# A nanobody on the surface of thioredoxin

Let's begin with the surface our nanobody covers on thioredoxin from Synechocystis sp. It is mostly loops, one of them carrying a tryptophan, with some helix and a little strand alongside. The structures and outcomes we discuss all come from a prediction model, and none is measured at the bench.

Here is the target: SATPQVSDASFKEDVLDSELPVLVDFWAPWCGPCRMVAPVVDEISQQYEGKVKVVKLNTDENPNTASQYGIRSIPTLMIFKGGQRVDMVVGAVPKTTLASTLEKYL

And here is the starting nanobody: DVQLVESGGGLVQPGGSLRLSCAASGFILFFSSMGWFRQAPGKEREFIGAIEAFSGETYYADSEQGRFTISRDNSKNTLYLQMNSLRPEDTAVYYCAKQKSTSEGFGPAEDYAYWGQGTLVTVSS

Here is the predicted structure of the unmutated complex.
Amino acid sequence: SATPQVSDASFKEDVLDSELPVLVDFWAPWCGPCRMVAPVVDEISQQYEGKVKVVKLNTDENPNTASQYGIRSIPTLMIFKGGQRVDMVVGAVPKTTLASTLEKYL
Amino acid sequence: DVQLVESGGGLVQPGGSLRLSCAASGFILFFSSMGWFRQAPGKEREFIGAIEAFSGETYYADSEQGRFTISRDNSKNTLYLQMNSLRPEDTAVYYCAKQKSTSEGFGPAEDYAYWGQGTLVTVSS
């Protein structure tokens, strides 16, 4: 995947301090539905280049961020704007669902 | 630092039951997939079963289906293995293990990065 990873250590700089809205894909390699949504997230990243920053966060490696934002299942696709969570989509969803959700914050 | 400490092993008669505990520290159990393994003298580590992060879904090796139950208590950050109807063949050192962050599987030992020191279970009359 071309989507950059973020960590507990980098989350503030890479997500909260971003001038663009940020889509964060909370995932893990063992998660089948996460692997199914990954191509959709990659397509969204390309479609919204320059408008939305797209990153992923491995919950196995970064439990502090996952806990802070109340992640109870994966995949969870969370949208941040202005340093705050503004929306989220839970589960492996179609591209059209993810795109229409993102359009609300552009 | 990740640490796993097994306890609850001991001597038990055939047909008996034991509950093993695996106290985890340095990580949050809810977000991690975990496994139980055992190693009998002269044998390789054998997969017993695993519990998936978040959902808590469990998987078991075919040979242990029905006798062993994996559970967790997220408030105590502790993993459990309930063993019933124990047989002399169950005599082994039992290990809990934490899945590698890069693994896609739950079965082979190479999917696990961190291991406890083990707790001995002896099943003998």

We number sequentially along each chain, without an antibody scheme. The binder's E52, A53, F54, Q99 and F106 gather around target W30, and F54 also reaches target T59 and the loop from I71 to I74. Binder F31 lies against the target helix at P63, A66 and S67.

Every substitution is in the binder, and each trial is compared with the baseline, the best design so far.

## Trial 1: A53->G

We make A53->G in CDR2, and predicted affinity is far lower. The alanine rests against target W30; with glycine, the model cannot place the binder reliably. Removing a methyl group and loosening the backbone may both be costly among these neighbours.

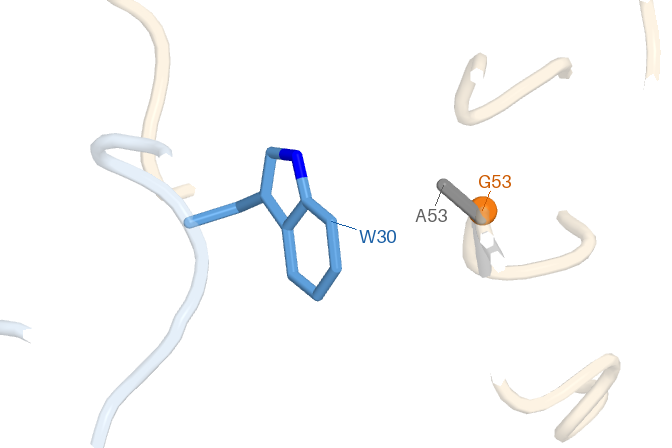
A53->G near target W30, laid onto the baseline pose, with the old residue gray, the new one orange and the target blue. Dashes in these pictures mark polar contacts in a single prediction; the discussion ignores those that don't recur across predictions.

## Trial 2: Q99->L

With Q99->L in CDR3, predicted affinity is higher. Both side chains sit against target W30, but leucine replaces a polar amide with hydrocarbon, plausibly a better partner for an indole ring. We carry L99 forward.

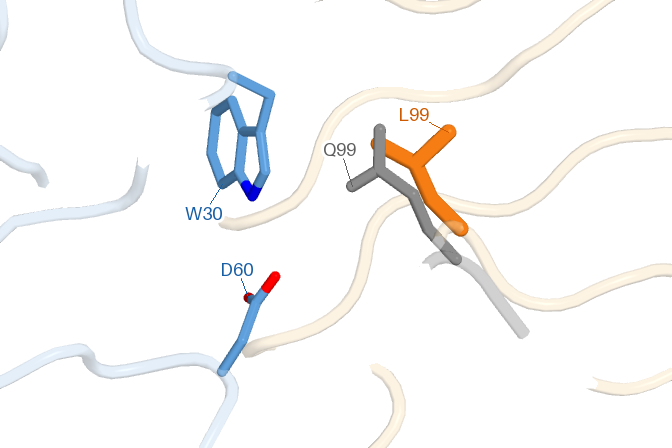
Q99->L with target W30 and D60.

## Trial 3: F54->I

F54->I in CDR2 leaves the design far less likely to bind, by the model. Phenylalanine spans target W30, T59 and I71 through I74, and the variant has no dependable pose. In this setting, a shorter, branched side chain may leave too much space unfilled.

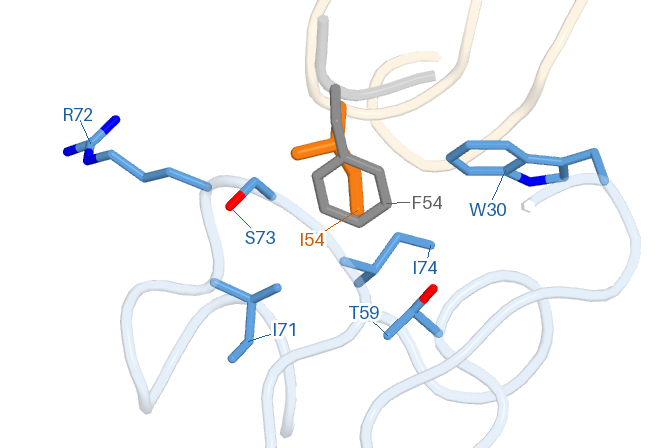
F54->I among target W30, T59 and I71 through I74.

## Trial 4: A53->G

Now A53->G returns with L99 in place, and predicted affinity is again far lower. Alanine's packing on target W30 gives way to an uncertain complex, so the leucine does not compensate.

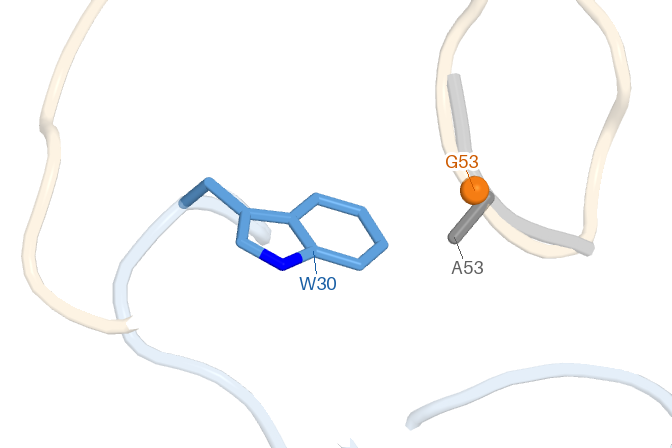
A53->G near target W30, overlaid on the baseline pose.

## Trial 5: I28->T, S33->I and F54->L

Combining I28->T and S33->I in CDR1 with F54->L sharply lowers predicted affinity. In the baseline, I28 grazes target P63 and S33 grazes target W30, while F54 packs broadly. Losing the ring is a reasonable suspect, but the variant has no reliable pose and no substitution is isolated.

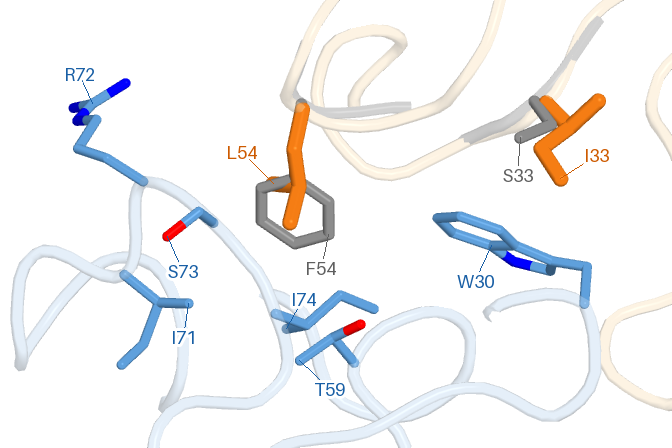
F54->L and S33->I on the baseline pose, with target W30, T59 and I71 through I74.

## Trial 6: F54->Y

For F54->Y, predicted affinity is far lower. Tyrosine keeps the ring that fits between target W30 and the I71 to I74 loop, yet the model finds no convincing complex. The added hydroxyl may be awkward to accommodate there.

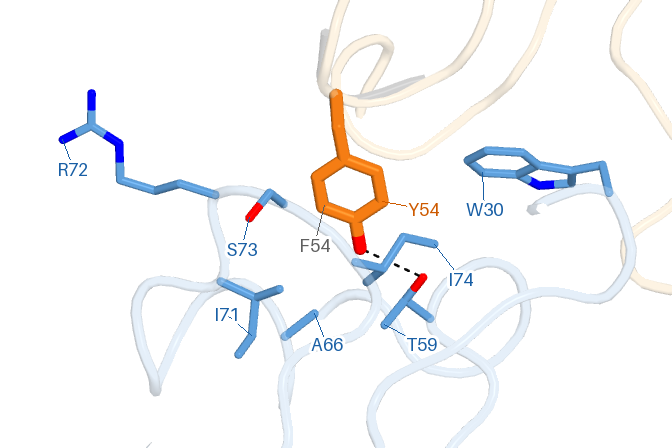
F54->Y with target W30, T59, A66 and I71 through I74.

## Trial 7: F31->R, E52->R and F54->I

Together, F31->R, E52->R and F54->I make binding far less likely, by the model. The original residues cover the target helix, W30 and the loop around S73, and the variant cannot be placed with confidence. It loses two aromatic rings and gains positive charge, effects we cannot separate.

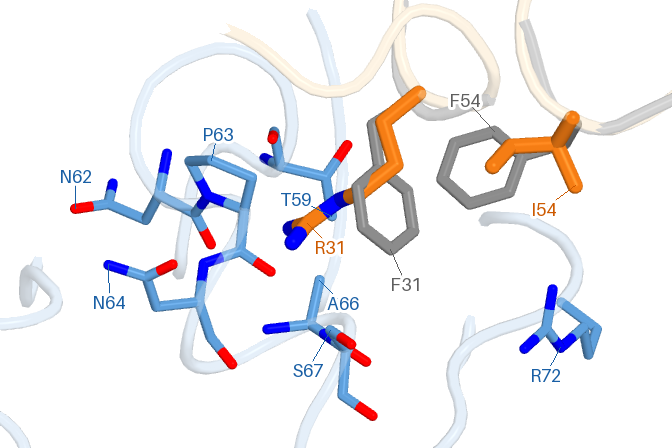
F54->I and F31->R on the baseline pose, near target T59, P63, A66, S67 and R72.

## Trial 8: F106->L

F106->L in CDR3 gives lower predicted affinity. Phenylalanine leans on target W30, whereas leucine keeps no consistent contact with the target. Being hydrophobic is apparently not enough here; the ring's reach or flat shape probably matters.

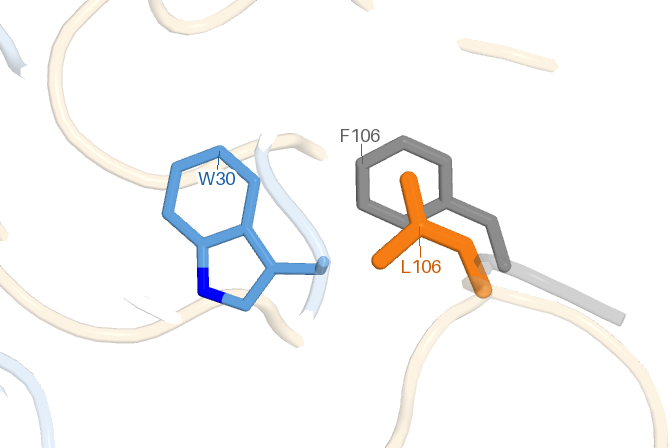
F106->L beside target W30.

## Trial 9: E52->A

Predicted affinity is lower with E52->A in CDR2. Glutamate lies along target W30, which alanine only brushes. Remember that a charged side chain also has methylene groups, and these may supply useful packing.

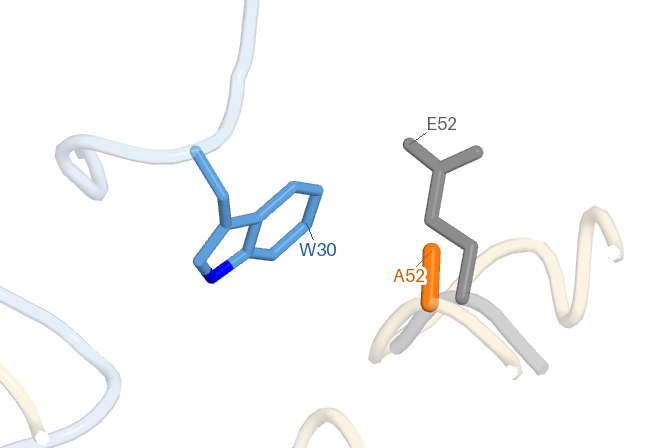
E52->A beside target W30.

## Trial 10: F30->K

In CDR1, F30->K makes predicted affinity far lower. Binder F30 rests on target R72, and with lysine no trustworthy pose emerges. An aromatic ring can pair well with arginine, whereas another positive charge may repel it.

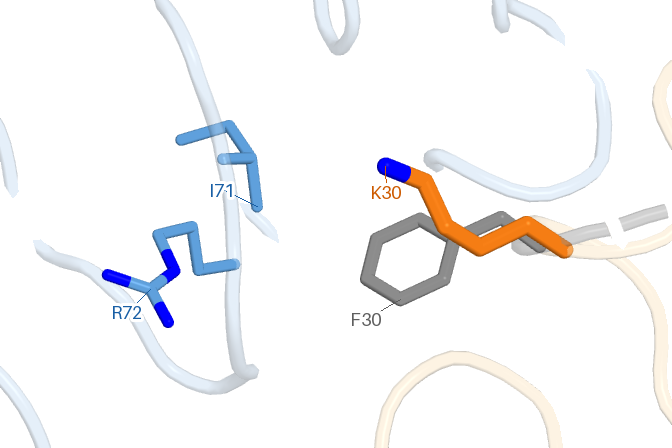
F30->K with target I71 and R72.

## Trial 11: E52->R

On its own, E52->R makes the design less likely to bind, by the model. Arginine keeps the packing on target W30 and adds a hydrogen bond to its backbone. Target D60 also gains a salt bridge with binder K98 and contact with binder S101. These added contacts do not explain the decline.

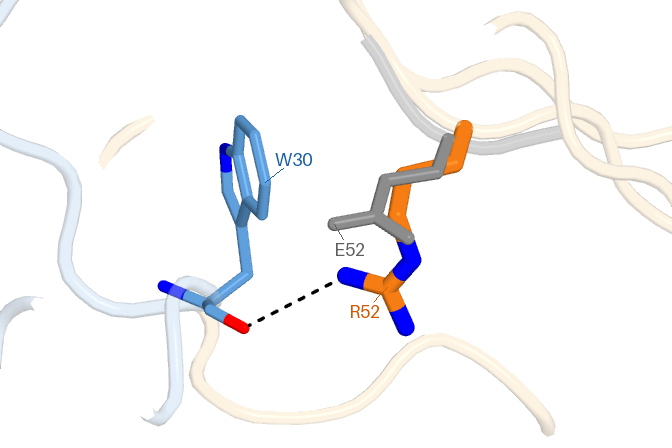
E52->R beside target W30.

## Trial 12: A53->H, T102->I and S103->D

Next come A53->H, T102->I and S103->D, with far lower predicted affinity. Beforehand, A53 touches target W30, T102 skims target P29, and S103 makes a backbone-to-backbone hydrogen bond with W30. Afterwards the placement is uncertain. Crowding near the tryptophan is possible, as is a disturbed CDR3 backbone.

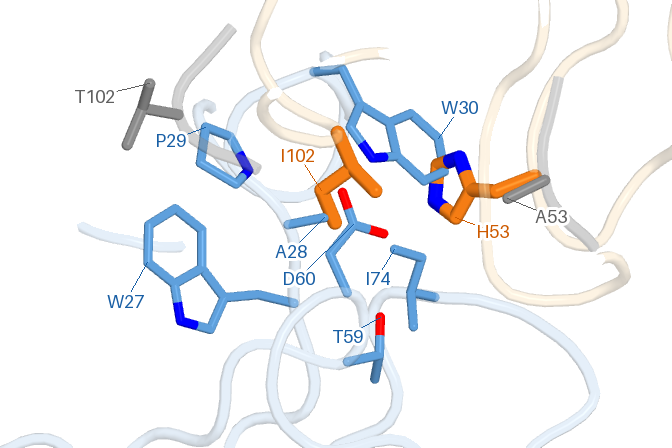
A53->H and T102->I on the baseline pose, near target P29, W30, T59 and D60.

## Trial 13: A53->L, F54->Q and E104->I

The model rates A53->L, F54->Q and E104->I together as far less likely to bind. The old side chains meet target W30, the I71 to I74 loop and P29; the new ones yield no reliable complex. Bulk at 53 or polarity at 54 could contribute, and we cannot rule out the change at 104.

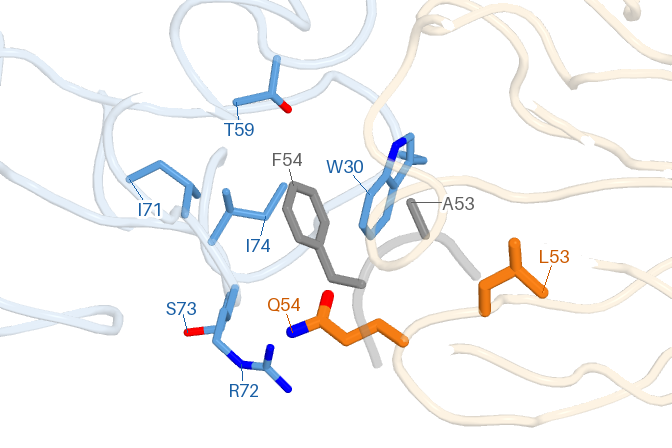
F54->Q and A53->L with target W30, T59 and I71 through I74.

## Trial 14: S33->A, A53->G and F54->I

We combine S33->A, A53->G and F54->I, and predicted affinity is far higher. A33 now packs against target W30, which serine only grazed, while G53 hardly meets it. I54 keeps target R72, S73 and I74 but gives up W30, T59 and I71.

Elsewhere, binder F31 picks up target T59, and binder F30 stops packing on target R72. Target D60 gains a salt bridge with binder K98 and packing from binder S101.

Notice that A53->G and F54->I each lower predicted affinity sharply when made alone. Perhaps smaller residues at all three positions let the binder settle differently around the tryptophan. S33->A is not tested alone, so the credit belongs to the combination, which joins L99 in the baseline.

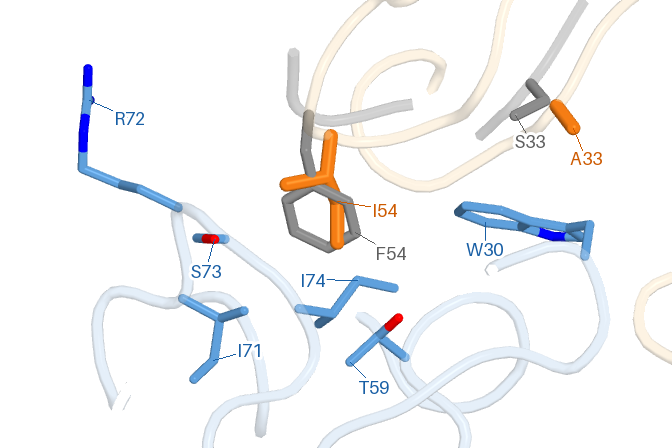
F54->I and S33->A with target W30, T59 and I71 through I74.

## Trial 15: F30->L, G53->F and I54->Y

With F30->L, G53->F and I54->Y, predicted affinity is far lower. Tyrosine contacts target W30, S73 and I74 and hydrogen-bonds to the I74 backbone, but loses isoleucine's packing on R72. F53 finds no steady partner, L30 only brushes target I71, and the baseline's salt bridge from binder E104 to target R35 disappears. The bulkier CDR2 may shift the overall fit.

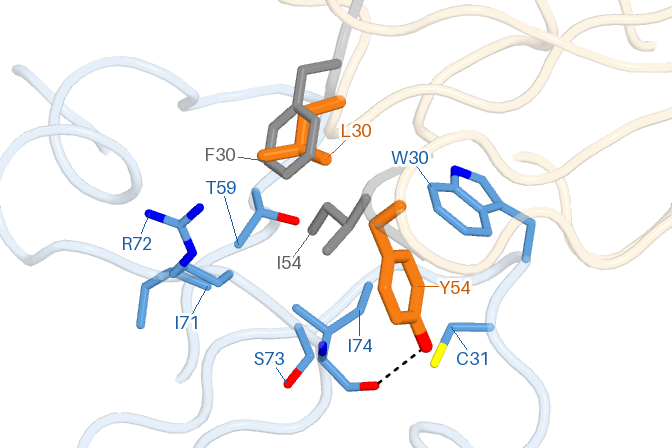
I54->Y and F30->L with target W30, C31, T59 and I71 through I74.

## Trial 16: F30->Q, S32->Y and E104->D

Binding is far less likely, by the model, after F30->Q, S32->Y and E104->D. In the baseline, F30 lightly touches target I71 and R72, S32 grazes target D60, and E104 lies against target P29 and R35, pairing with the arginine. The variant has no dependable pose. Aspartate may be too short or tyrosine too large, but this trial cannot tell us.

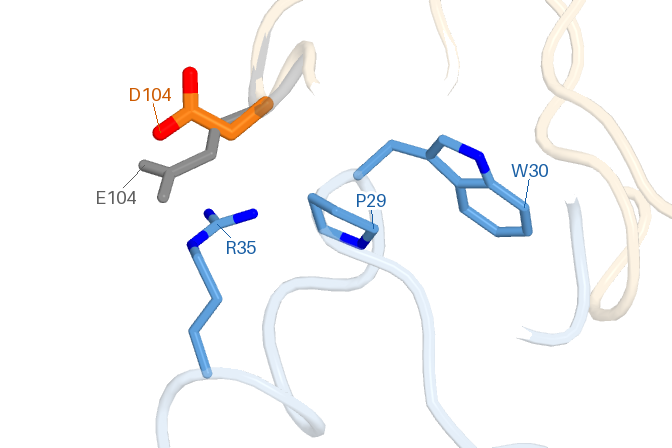
E104->D on the baseline pose, with target P29, W30 and R35.

## Trial 17: K98->E

K98->E in CDR3 brings a steep fall in predicted affinity. Lysine forms a salt bridge with target D60, and with glutamate the model cannot seat the binder confidently. The likely reason is that attraction becomes repulsion between two carboxylates.

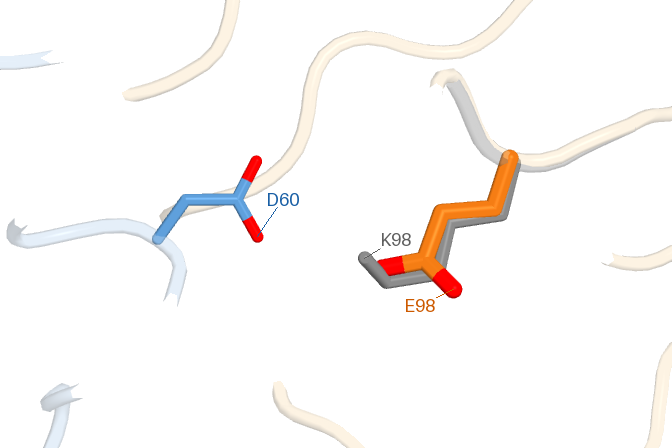
K98->E near target D60, overlaid on the baseline pose.

## Trial 18: I28->T, E52->D and I54->F

I28->T, E52->D and I54->F together lower predicted affinity. Threonine only skims target P63, where isoleucine packs, while D52 stays against target W30. F54 recovers its broad footprint and binder F30 returns to target R72, but binder F31 loses target T59 and binder E104 loses its salt bridge. Local gains may be outweighed by losses elsewhere, and the baseline stays.

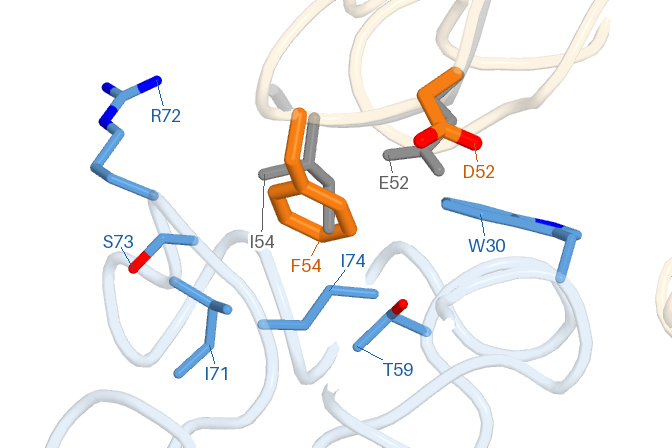
I54->F and E52->D with target W30, T59 and I71 through I74.

## The design with S33->A, A53->G, F54->I and Q99->L

The best design overall comes from trial 14. Its predicted affinity is far higher than the starting nanobody's, and the model is confident in its interface.

Here is its sequence: DVQLVESGGGLVQPGGSLRLSCAASGFILFFSAMGWFRQAPGKEREFIGAIEGISGETYYADSEQGRFTISRDNSKNTLYLQMNSLRPEDTAVYYCAKLKSTSEGFGPAEDYAYWGQGTLVTVSS

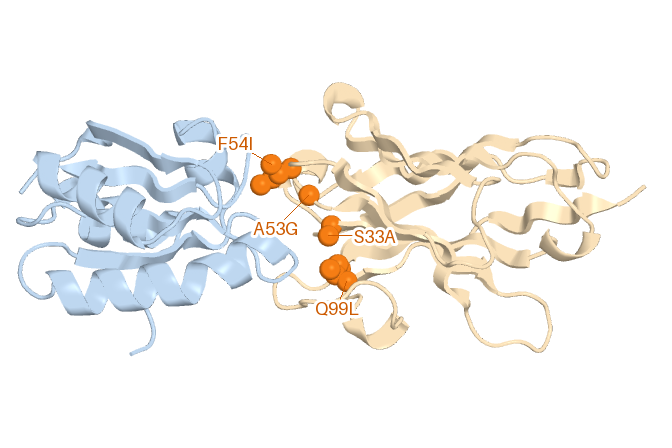
The whole final complex, with the target pale blue, the binder pale orange and side chains that differ from the start as orange spheres.

So what does this target want? First, the predictions favor close packing around target W30: a small alanine at binder position 33, leucine at 99, an aromatic ring at 106, and glutamate over alanine or arginine at 52. The backbone of binder S103 adds a hydrogen bond there.

Second, they favor hydrophobic cover nearby, with binder I28 and F31 on the target helix around P63, and binder I54 on target R72 through I74. Treat A33, G53 and I54 as a set, since with serine at 33 the model prefers A53 and F54 to either single substitution.

Third, they favor complementary polar groups. Binder K98 pairs with target D60, binder E104 pairs with target R35, and binder S101 hydrogen-bonds to target N58 and E61. Of these, only K98 is tested alone.

The predictions argue against a negative charge at binder position 98, lysine at 30 and tyrosine at 54. Bulky residues at 53 also look unfavorable, although we see them only alongside other substitutions.